User: The target is an ASCH domain-containing protein from Rhodobacterales, and the binder is a 63-residue minibinder.

Target sequence: MVAYNFLPEFSAAIQAGEKWSTIRPNGKRAHARAGQELQLYTGMRSPRCALLLRVPCAAAMPIEIHRDAAYVNGERRDNPAYFETLAAMEGFANFGNMQAWFDRRYGLPVLDFTQIKWAWATRIEGDAA

Starting binder: MMKKIKKILEKYKKEGKPQSETYLKLQEKFPELSPEVILMAIEAFLIGELPEDLEELKKEAEK

Structure prediction before any mutation:
């Protein structure tokens, strides 16, 4: 079981089933692997902590984001349709917004990052369906 | 099978369904498909690169 915290601005897209991946820097703790349960939070370590979703991890892959390409598991992607799809699954309105967000926060290119994707389950008991 | 998958993907996109509903419908209709394969189908469709062959789709999901 692996927990990820999100800024409040992503909460609606996560709960609506419109955001299904997060791109995180690699650090001391290993990221989730396929088959592990994810707990997606907002406001972790605060009184406003809320569980947004509990979902299975479907994949975790190395990713780099450059100004003109992404590399996913080492494979170069520079198709505009791929960029817009990536932005949508990350919860951004478009790739330009996603690029600006990552540039401002980390500086492009981001190189030592992992994309964690989740799926959904039909099991509803105990969840806010 | 790929024709049925594509038909569902086209219908749900036209109806503006969130990807969670699209995923759950595909899982219901094709319970033999893994989460990775279903997500790959959704993503490849959105990119305009959905394979015509189920085995090719599975190979892409393994990357």
């Amino acid at each position: 079981m692996v927990a990820y915290n999100f800024l409040p601005e992503f909460s609606a897209a996560i709960q609506a089933g419109e955001k299904w991946s997060t791109i995180r820097p690699n650090g001391k703790r290993a990221h989730a692997r396929a088959g592990q349960e994810l707990q997606l939070y907002t406001g972790m370590r605060s009184p406003r902590c809320a569980l947004l979703l509990r979902v299975p991890c479907a994949a975790a892959m190395p990713i780099e984001i450059h100004r003109d390409a992404a590399y996913v598991n080492g494979e170069r992607r520079d198709n505009p349709a791929y960029f817009e799809t990536l932005a949508a699954m990350e919860g951004f309105a478009n790739f330009g917004n996603m690029q600006a967000w990552f540039d401002r926060r980390y500086g492009l290119p981001v190189l030592d990052f992992t994309q964690i994707k989740w799926a959904w389950a039909t099991r509803i008991e105990g969840d806010a369906a | 099978m790929m024709k049925k998958i594509k038909k569902i993907l086209e219908k749900y996109k036209k109806e503006g369904k969130p990807q969670s509903e699209t995923y759950l419908k595909l899982q219901e209709k094709f319970p033999e498909l893994s989460p990775e394969v279903i997500l790959m189908a959704i993503e490849a469709f959105l990119i305009g690169e959905l394979p015509e062959d189920l085995e090719e789709l599975k190979k892409e999901a393994e990357k």

What site does the binder cover?

Expert: It lies across target Gly17, Trp20, Ala58 and the stretch from Lys117 to Thr122, and reaches a target helix carrying Tyr82, Thr85 and Met89. The binder's second and third helices make most of the contacts. All structures here are modeled, so every effect on binding is a prediction rather than a measurement. Each variant is compared with the parent, meaning the best design so far.

User: What is the expected effect of I47N with K63L?

Expert: They are expected to diminish binding greatly. In the parent, binder Ile47 rests against target Ala81, Tyr82 and Thr85, while the backbone of binder Lys63 hydrogen-bonds to target Asn73. The variant has no reliable bound structure. Polar asparagine may suit that helical patch poorly, but the two swaps cannot be separated.

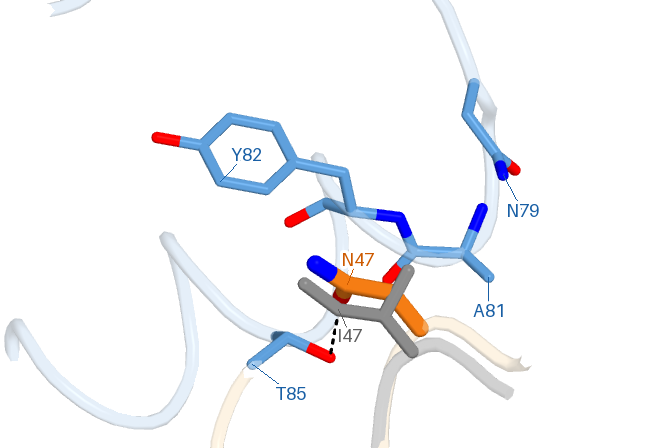
I47N is shown with the old side chain in gray, the new one in orange, and target Asn79, Ala81, Tyr82 and Thr85 in blue. Only one of the repeated predictions is pictured each time, with dashes for its possible hydrogen bonds; a bond that most other predictions lack is treated as absent in the text.

User: Is P18T likely to make the binder stickier?

Expert: No, it is predicted to be far less sticky. Binder Pro18, in the loop before helix 2, only grazes target Ala16, Gly17 and Glu18, and the threonine variant cannot be placed with confidence. Proline restricts the backbone, so it may hold the neighboring binder residues in position to hydrogen-bond with target Gly17.

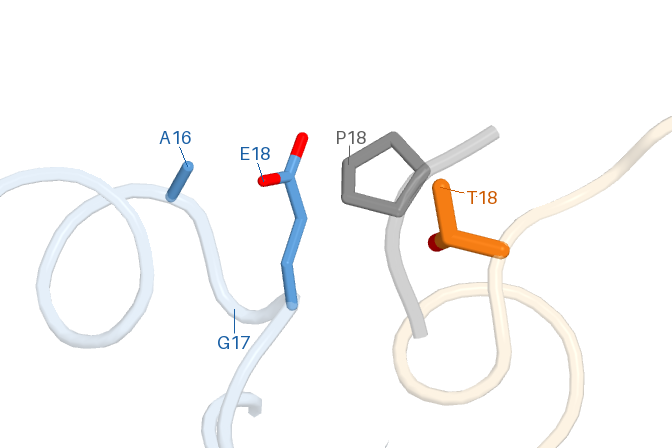
P18T is shown beside target Ala16, Gly17 and Glu18.

User: How does predicted affinity change with L39A?

Expert: Predicted affinity falls sharply. Binder Leu39, in helix 3, lies against target Trp20 and Ala58, and with alanine no dependable complex emerges. A lone methyl group is probably too short to cover this nonpolar surface.

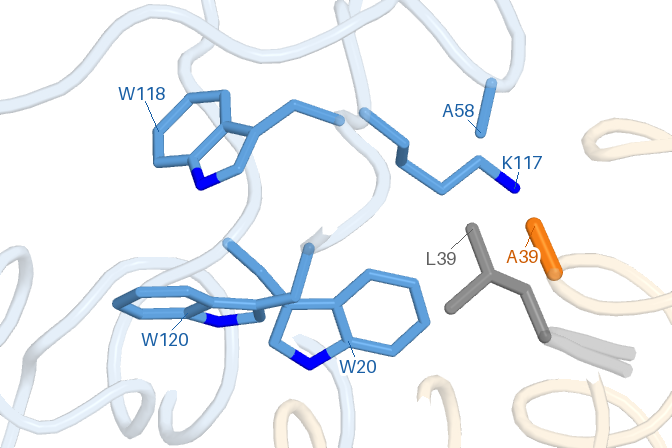
L39A is shown with target Trp20, Ala58 and Lys117.

User: In which direction does P35F push binding?

Expert: Steeply downward, according to the prediction. Binder Pro35, in helix 3, makes only faint contact with target Ala58 and Ala119. The variant's placement is uncertain, so I can only infer that the large ring lacks room or that proline helps shape this part of the helix.

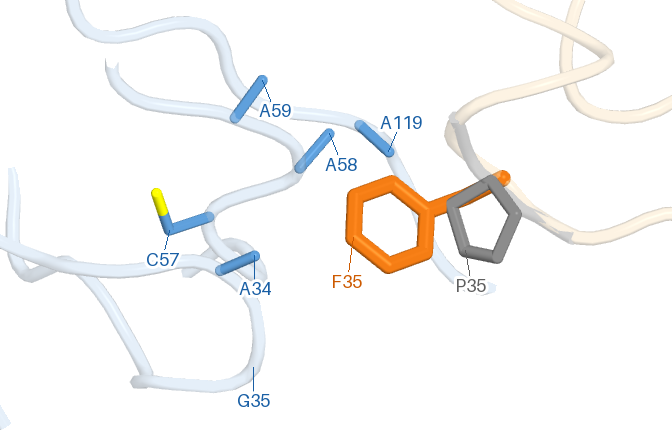
P35F is overlaid on the parent's pose near target Ala34, Ala58 and Ala119.

User: How does the Q27D variant stack up against the parent?

Expert: Far behind it in predicted binding. Binder Gln27, in helix 2, just brushes target Trp120, Ala121 and Thr122, and the variant yields no trustworthy arrangement. Such light contacts do not explain the drop, though aspartate adds a charge and generally favors helices less than glutamine does.

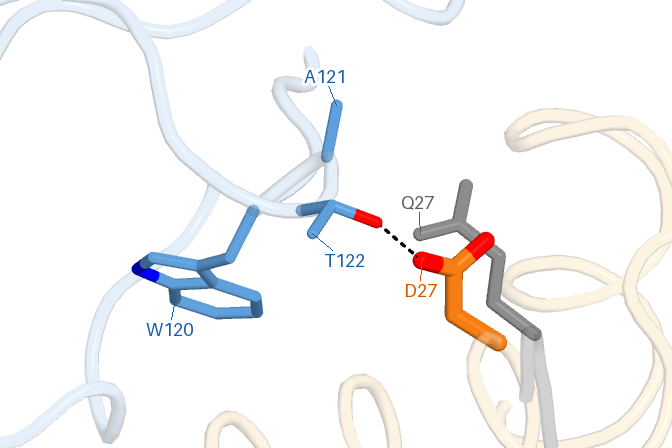
Q27D is shown beside target Trp120, Ala121 and Thr122.

User: With S20T and L24V, is binding tightened or loosened?

Expert: Loosened considerably, by the look of the prediction. In the parent's helix 2, Ser20 shares a backbone hydrogen bond with target Gly17 and sits against Gly17 and Trp120, while binder Leu24 covers target Trp120 through Thr122. The variant has no convincing bound position. Both new side chains branch near the backbone, which could strain the helix or its fit, but neither is tested alone.

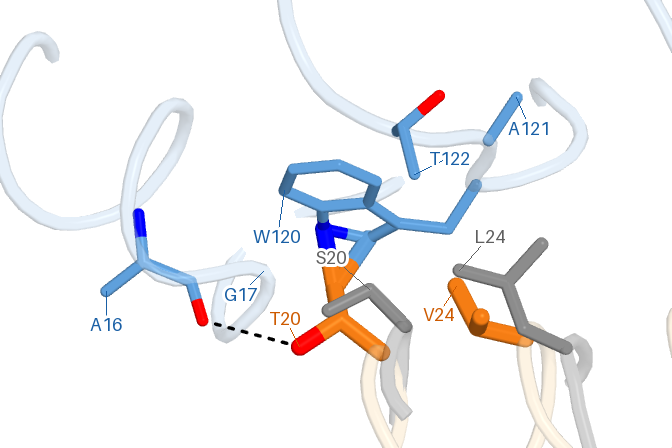
S20T and L24V are shown with target Gly17, Trp120, Ala121 and Thr122.

User: What effect is expected from L24K, L39V and I47A together?

Expert: They are expected to enhance binding, and this variant becomes the parent. Binder Lys24 only skims target Trp120, giving up leucine's broader contact. Binder Val39 keeps target Ala58 and trades Trp20 for Lys117 and Ala119. Binder Ala47 keeps target Tyr82 and loses packing against Ala81 and Thr85, but its backbone hydrogen-bonds to Asn79 and Thr85.

Elsewhere, binder Glu36 meets target Ala58, and binder Leu46 gains contact with target Trp20 and a backbone hydrogen bond to Thr85. Binder Ser20 and Glu43 lose packing against target Gly17 and Lys117, respectively. Helix 3 may be seated better, but no single swap can take the credit.

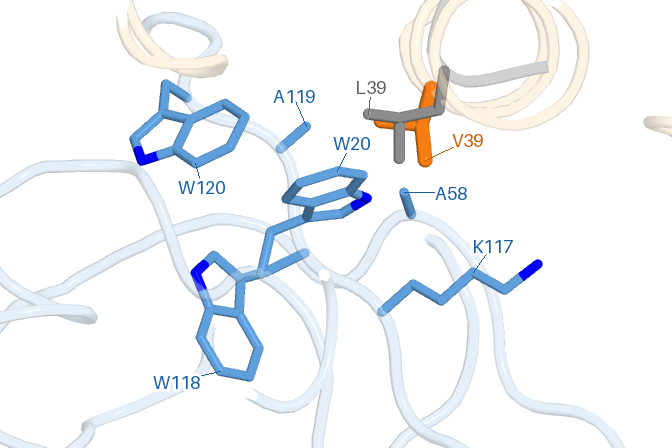
L39V is shown among target Trp20, Ala58, Lys117 and Ala119.

User: Is M40K likely to make the binder stickier?

Expert: Yes, it is predicted to be stickier, and the swap is carried forward. Binder Met40, in helix 3, hardly reaches target Met61, whereas the new lysine lies near target Lys117. Like charges ordinarily repel, so the contacts do not explain the gain.

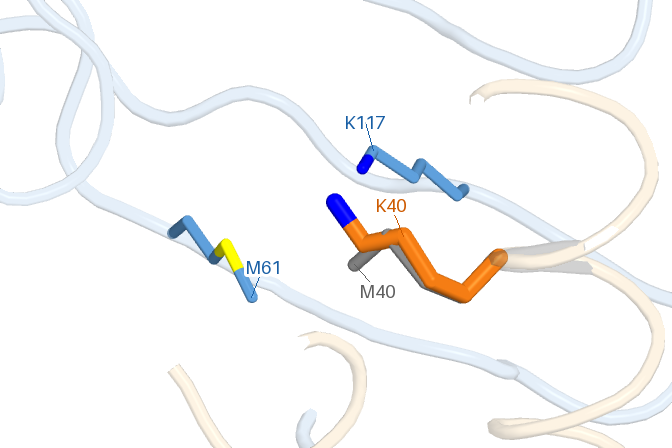
M40K is shown with target Met61 and Lys117.

User: Describe the change in predicted affinity from K24L with A47I.

Expert: Predicted affinity rises, making this the parent. Both swaps restore starting residues, while Val39 and Lys40 stay. Binder Leu24 rests on target Trp120, which lysine only skims, and binder Ile47 lies against target Tyr82 and Thr85, without alanine's backbone hydrogen bonds.

Binder Pro18 and Ser20 also close onto target Gly17, and binder Val39 reaches target Trp20. In exchange, binder Glu43, Leu46 and Glu49 lose their respective contacts with target Met89, Trp20 and Asn79. Fuller nonpolar coverage of the aromatic residues plausibly helps, though each swap's share is unknown.

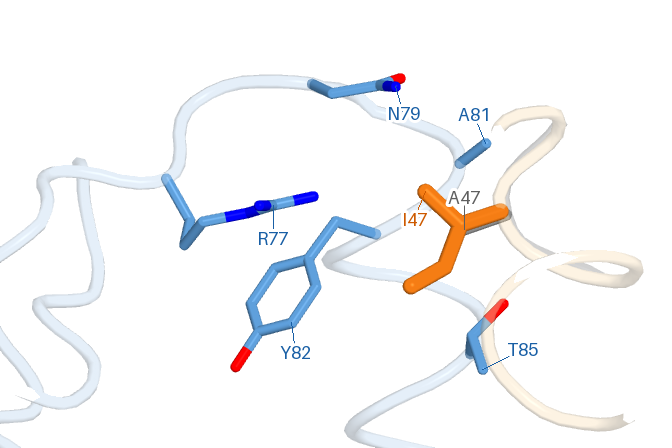
A47I is shown beside target Asn79, Tyr82 and Thr85.

User: Which way does S20L push binding?

Expert: Downward, in the prediction. Binder Leu20 keeps serine's backbone hydrogen bond to target Gly17 and its contacts with Gly17 and Trp120. Binder Tyr23 gains a hydrogen bond to the backbone of target Trp120, but binder Pro18 loses its packing against Gly17. The added bulk may shift the adjoining loop.

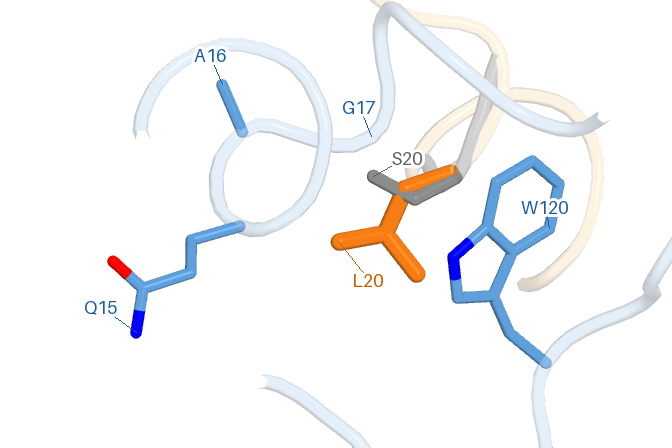
S20L is shown with target Ala16, Gly17 and Trp120.

User: How does a variant with Q19N, S20H and L46T compare with the parent?

Expert: It falls far behind in predicted binding. Binder Gln19 has a backbone hydrogen bond to target Gly17 and leans on Trp20 and Trp120, whereas asparagine scarcely touches them. Binder His20 still meets target Gly17 and Trp120, but now also contacts Ala16 and hydrogen-bonds there instead of to Gly17. Binder Thr46 retains leucine's contact with target Thr85.

Binder Pro18 also slips off target Gly17, while binder Glu43 gains target Met89. The lost backbone pairing is a plausible cause, although no swap is isolated.

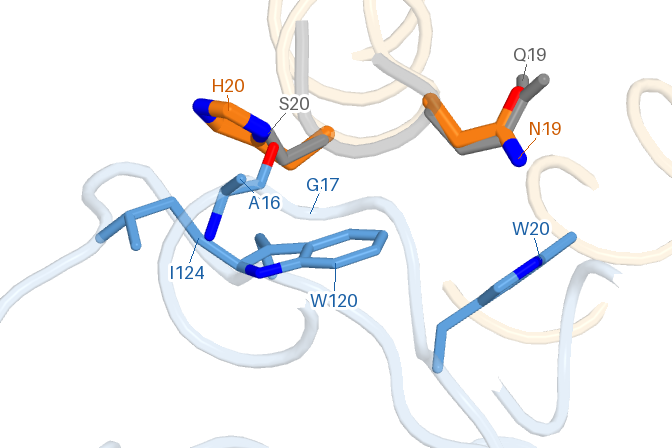
S20H and Q19N are shown with target Ala16, Gly17, Trp20 and Trp120.

User: Do P18M and S20I tighten or loosen binding?

Expert: They are predicted to loosen it greatly. In the parent, Pro18 and Ser20 both nestle against target Gly17, with the serine also supplying a backbone hydrogen bond and touching target Trp120. The variant cannot be positioned reliably. Other swaps at each position fare poorly alone, so either could contribute.

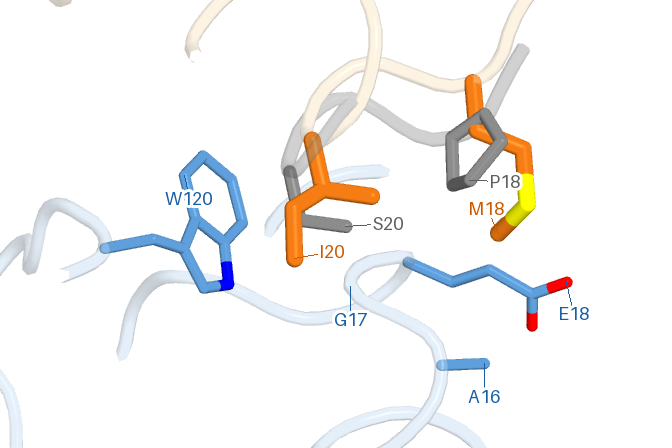
S20I and P18M are shown near target Gly17, Glu18 and Trp120.

User: What should I expect from S20N with V39A?

Expert: Binding is expected to diminish markedly. Binder Asn20 still touches target Gly17 and Trp120 but lacks serine's backbone hydrogen bond. Binder Ala39 barely reaches target Trp20, Ala58 and Ala119, all of which valine covers. Binder Glu43 gains packing against target Lys117, apparently too little to offset the losses.

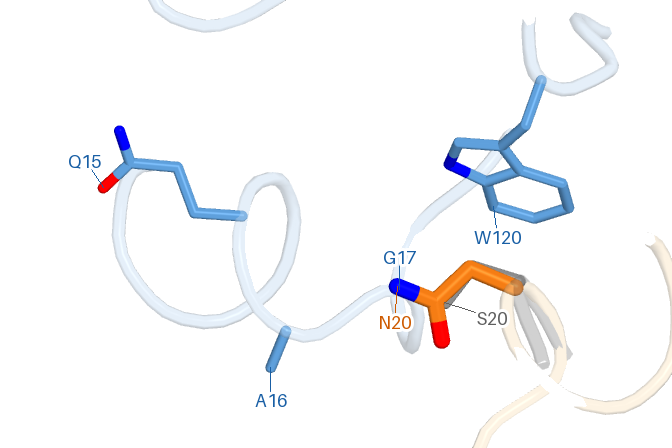
S20N is shown beside target Ala16, Gly17 and Trp120.

User: Is I47V likely to make the binder stickier?

Expert: No, predicted binding is about unchanged, and the parent keeps Ile47. Valine meets target Tyr82 and Thr85 just as isoleucine does, although binder Gln19 loses contact with target Trp120. This patch seems to accept either branched, nonpolar side chain.

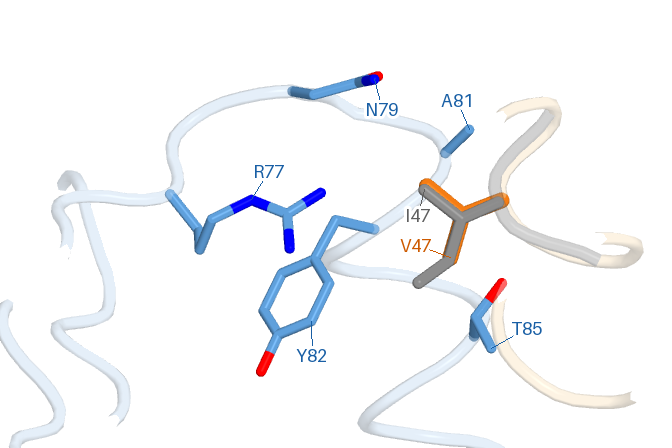
I47V is shown with target Ala81, Tyr82 and Thr85.

User: What happens to predicted affinity with Q19K, Y23F and I42Q?

Expert: Predicted affinity falls. Binder Lys19 keeps the backbone bond to target Gly17 and the contact with Trp120, and adds a salt bridge to Glu18, but leaves Trp20. Binder Phe23 retains target Ala119 and Trp120, and binder Gln42, in helix 3, retains target Trp20.

Binder Pro18 and Ser20 lose packing against target Gly17, while binder Glu43 gains target Met89. Poorer nonpolar coverage of Trp20 or a looser fit at Gly17 could be responsible, but the swaps' effects are entangled.

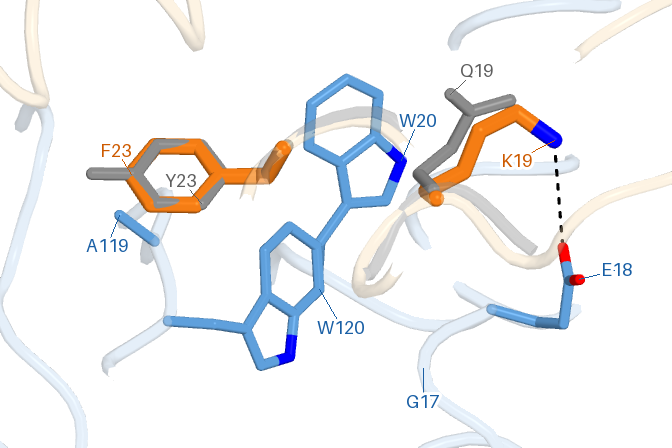
Q19K and Y23F are shown with target Glu18, Trp20, Ala119 and Trp120.

User: In which direction does E36Y move binding?

Expert: Strongly downward, as modeled. Binder Glu36, in helix 3, lies against target Ala34 and Ala58, and so does tyrosine. Binder Lys40 is also no longer close to target Lys117, which would ordinarily ease repulsion. These contacts leave the loss unexplained.

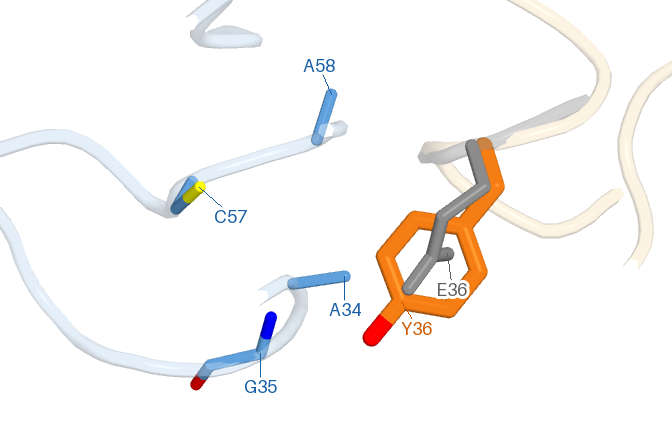
E36Y is shown beside target Ala34, Gly35, Cys57 and Ala58.

User: How does V39A alone stack up against the parent?

Expert: Far behind it in computed binding. Binder Val39 fits against target Trp20, Ala58 and Ala119, while alanine merely grazes the first two. Binder Glu43 picks up target Met89 without rescuing the variant. As with L39A, alanine probably leaves the patch underfilled, and this swap could by itself account for the drop seen alongside S20N.

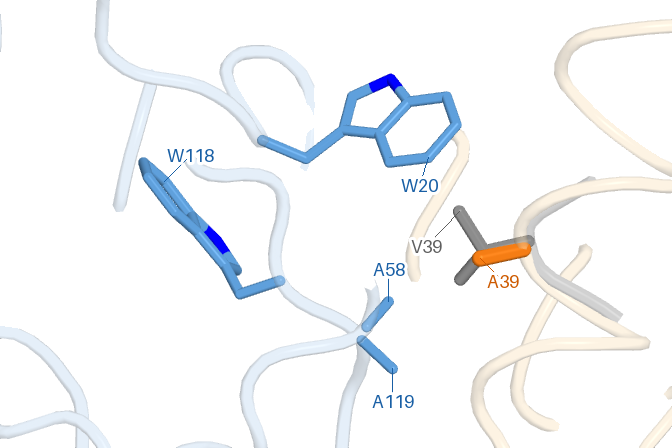
V39A is shown among target Trp20, Ala58, Trp118 and Ala119.

User: With E43N, is binding tightened or loosened?

Expert: Loosened a great deal, going by the prediction. Binder Glu43, in helix 3, forms a salt bridge with target Lys117, and the variant has no credible bound arrangement. Asparagine is shorter and uncharged, so losing that pairing is a reasonable explanation.

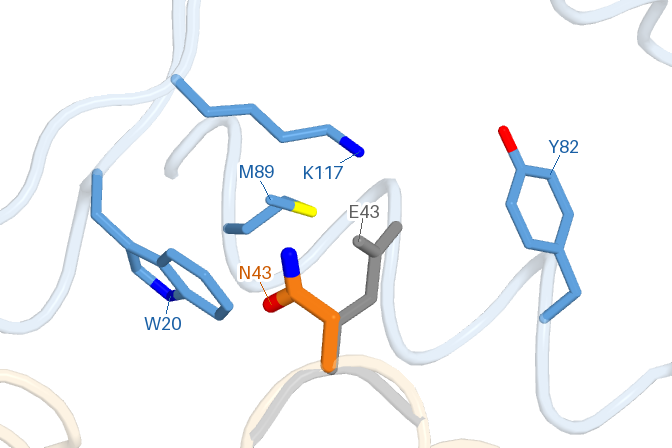
E43N is overlaid on the parent's pose near target Trp20, Tyr82, Met89 and Lys117.

User: Which design is best overall?

Expert: It is the parent produced by K24L and A47I, which differs from the start only by L39V and M40K. Its predicted binding is far better than the start's, and its interface is modeled with confidence.

Final binder: MMKKIKKILEKYKKEGKPQSETYLKLQEKFPELSPEVIVKAIEAFLIGELPEDLEELKKEAEK

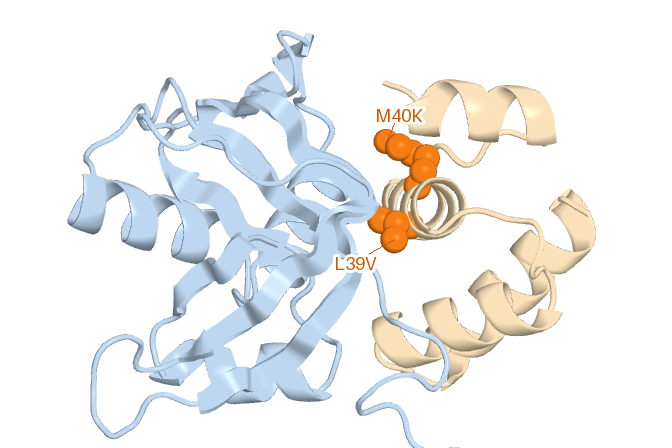
The whole final complex is shown with the target in pale blue, the binder in pale orange, and side chains that differ from the start as orange spheres.

User: What does this target want from a binder?

Expert: The predictions favor a close backbone fit at target Gly17, supplied by binder Pro18, Gln19 and a small Ser20. Next to it, they favor an aromatic Tyr23 and a nonpolar Leu24 over target Trp120, though neither position is tested alone.

On binder helix 3, they favor a compact, branched Val39 against target Trp20, Ala58 and Ala119, a negative Glu43 opposite target Lys117, and isoleucine or valine at position 47 against target Tyr82 and Thr85. Binder Ile42 and Leu46 extend this nonpolar face, and binder Glu49 pairs with target Arg77, but their individual worth is unknown. Binder Glu36 and Lys40 are preferred for reasons the contacts do not reveal.

The predictions argue against bulk at binder position 20, alanine at 39, aspartate at 27, the aromatic swaps at 35 and 36, and replacing Pro18 or Glu43.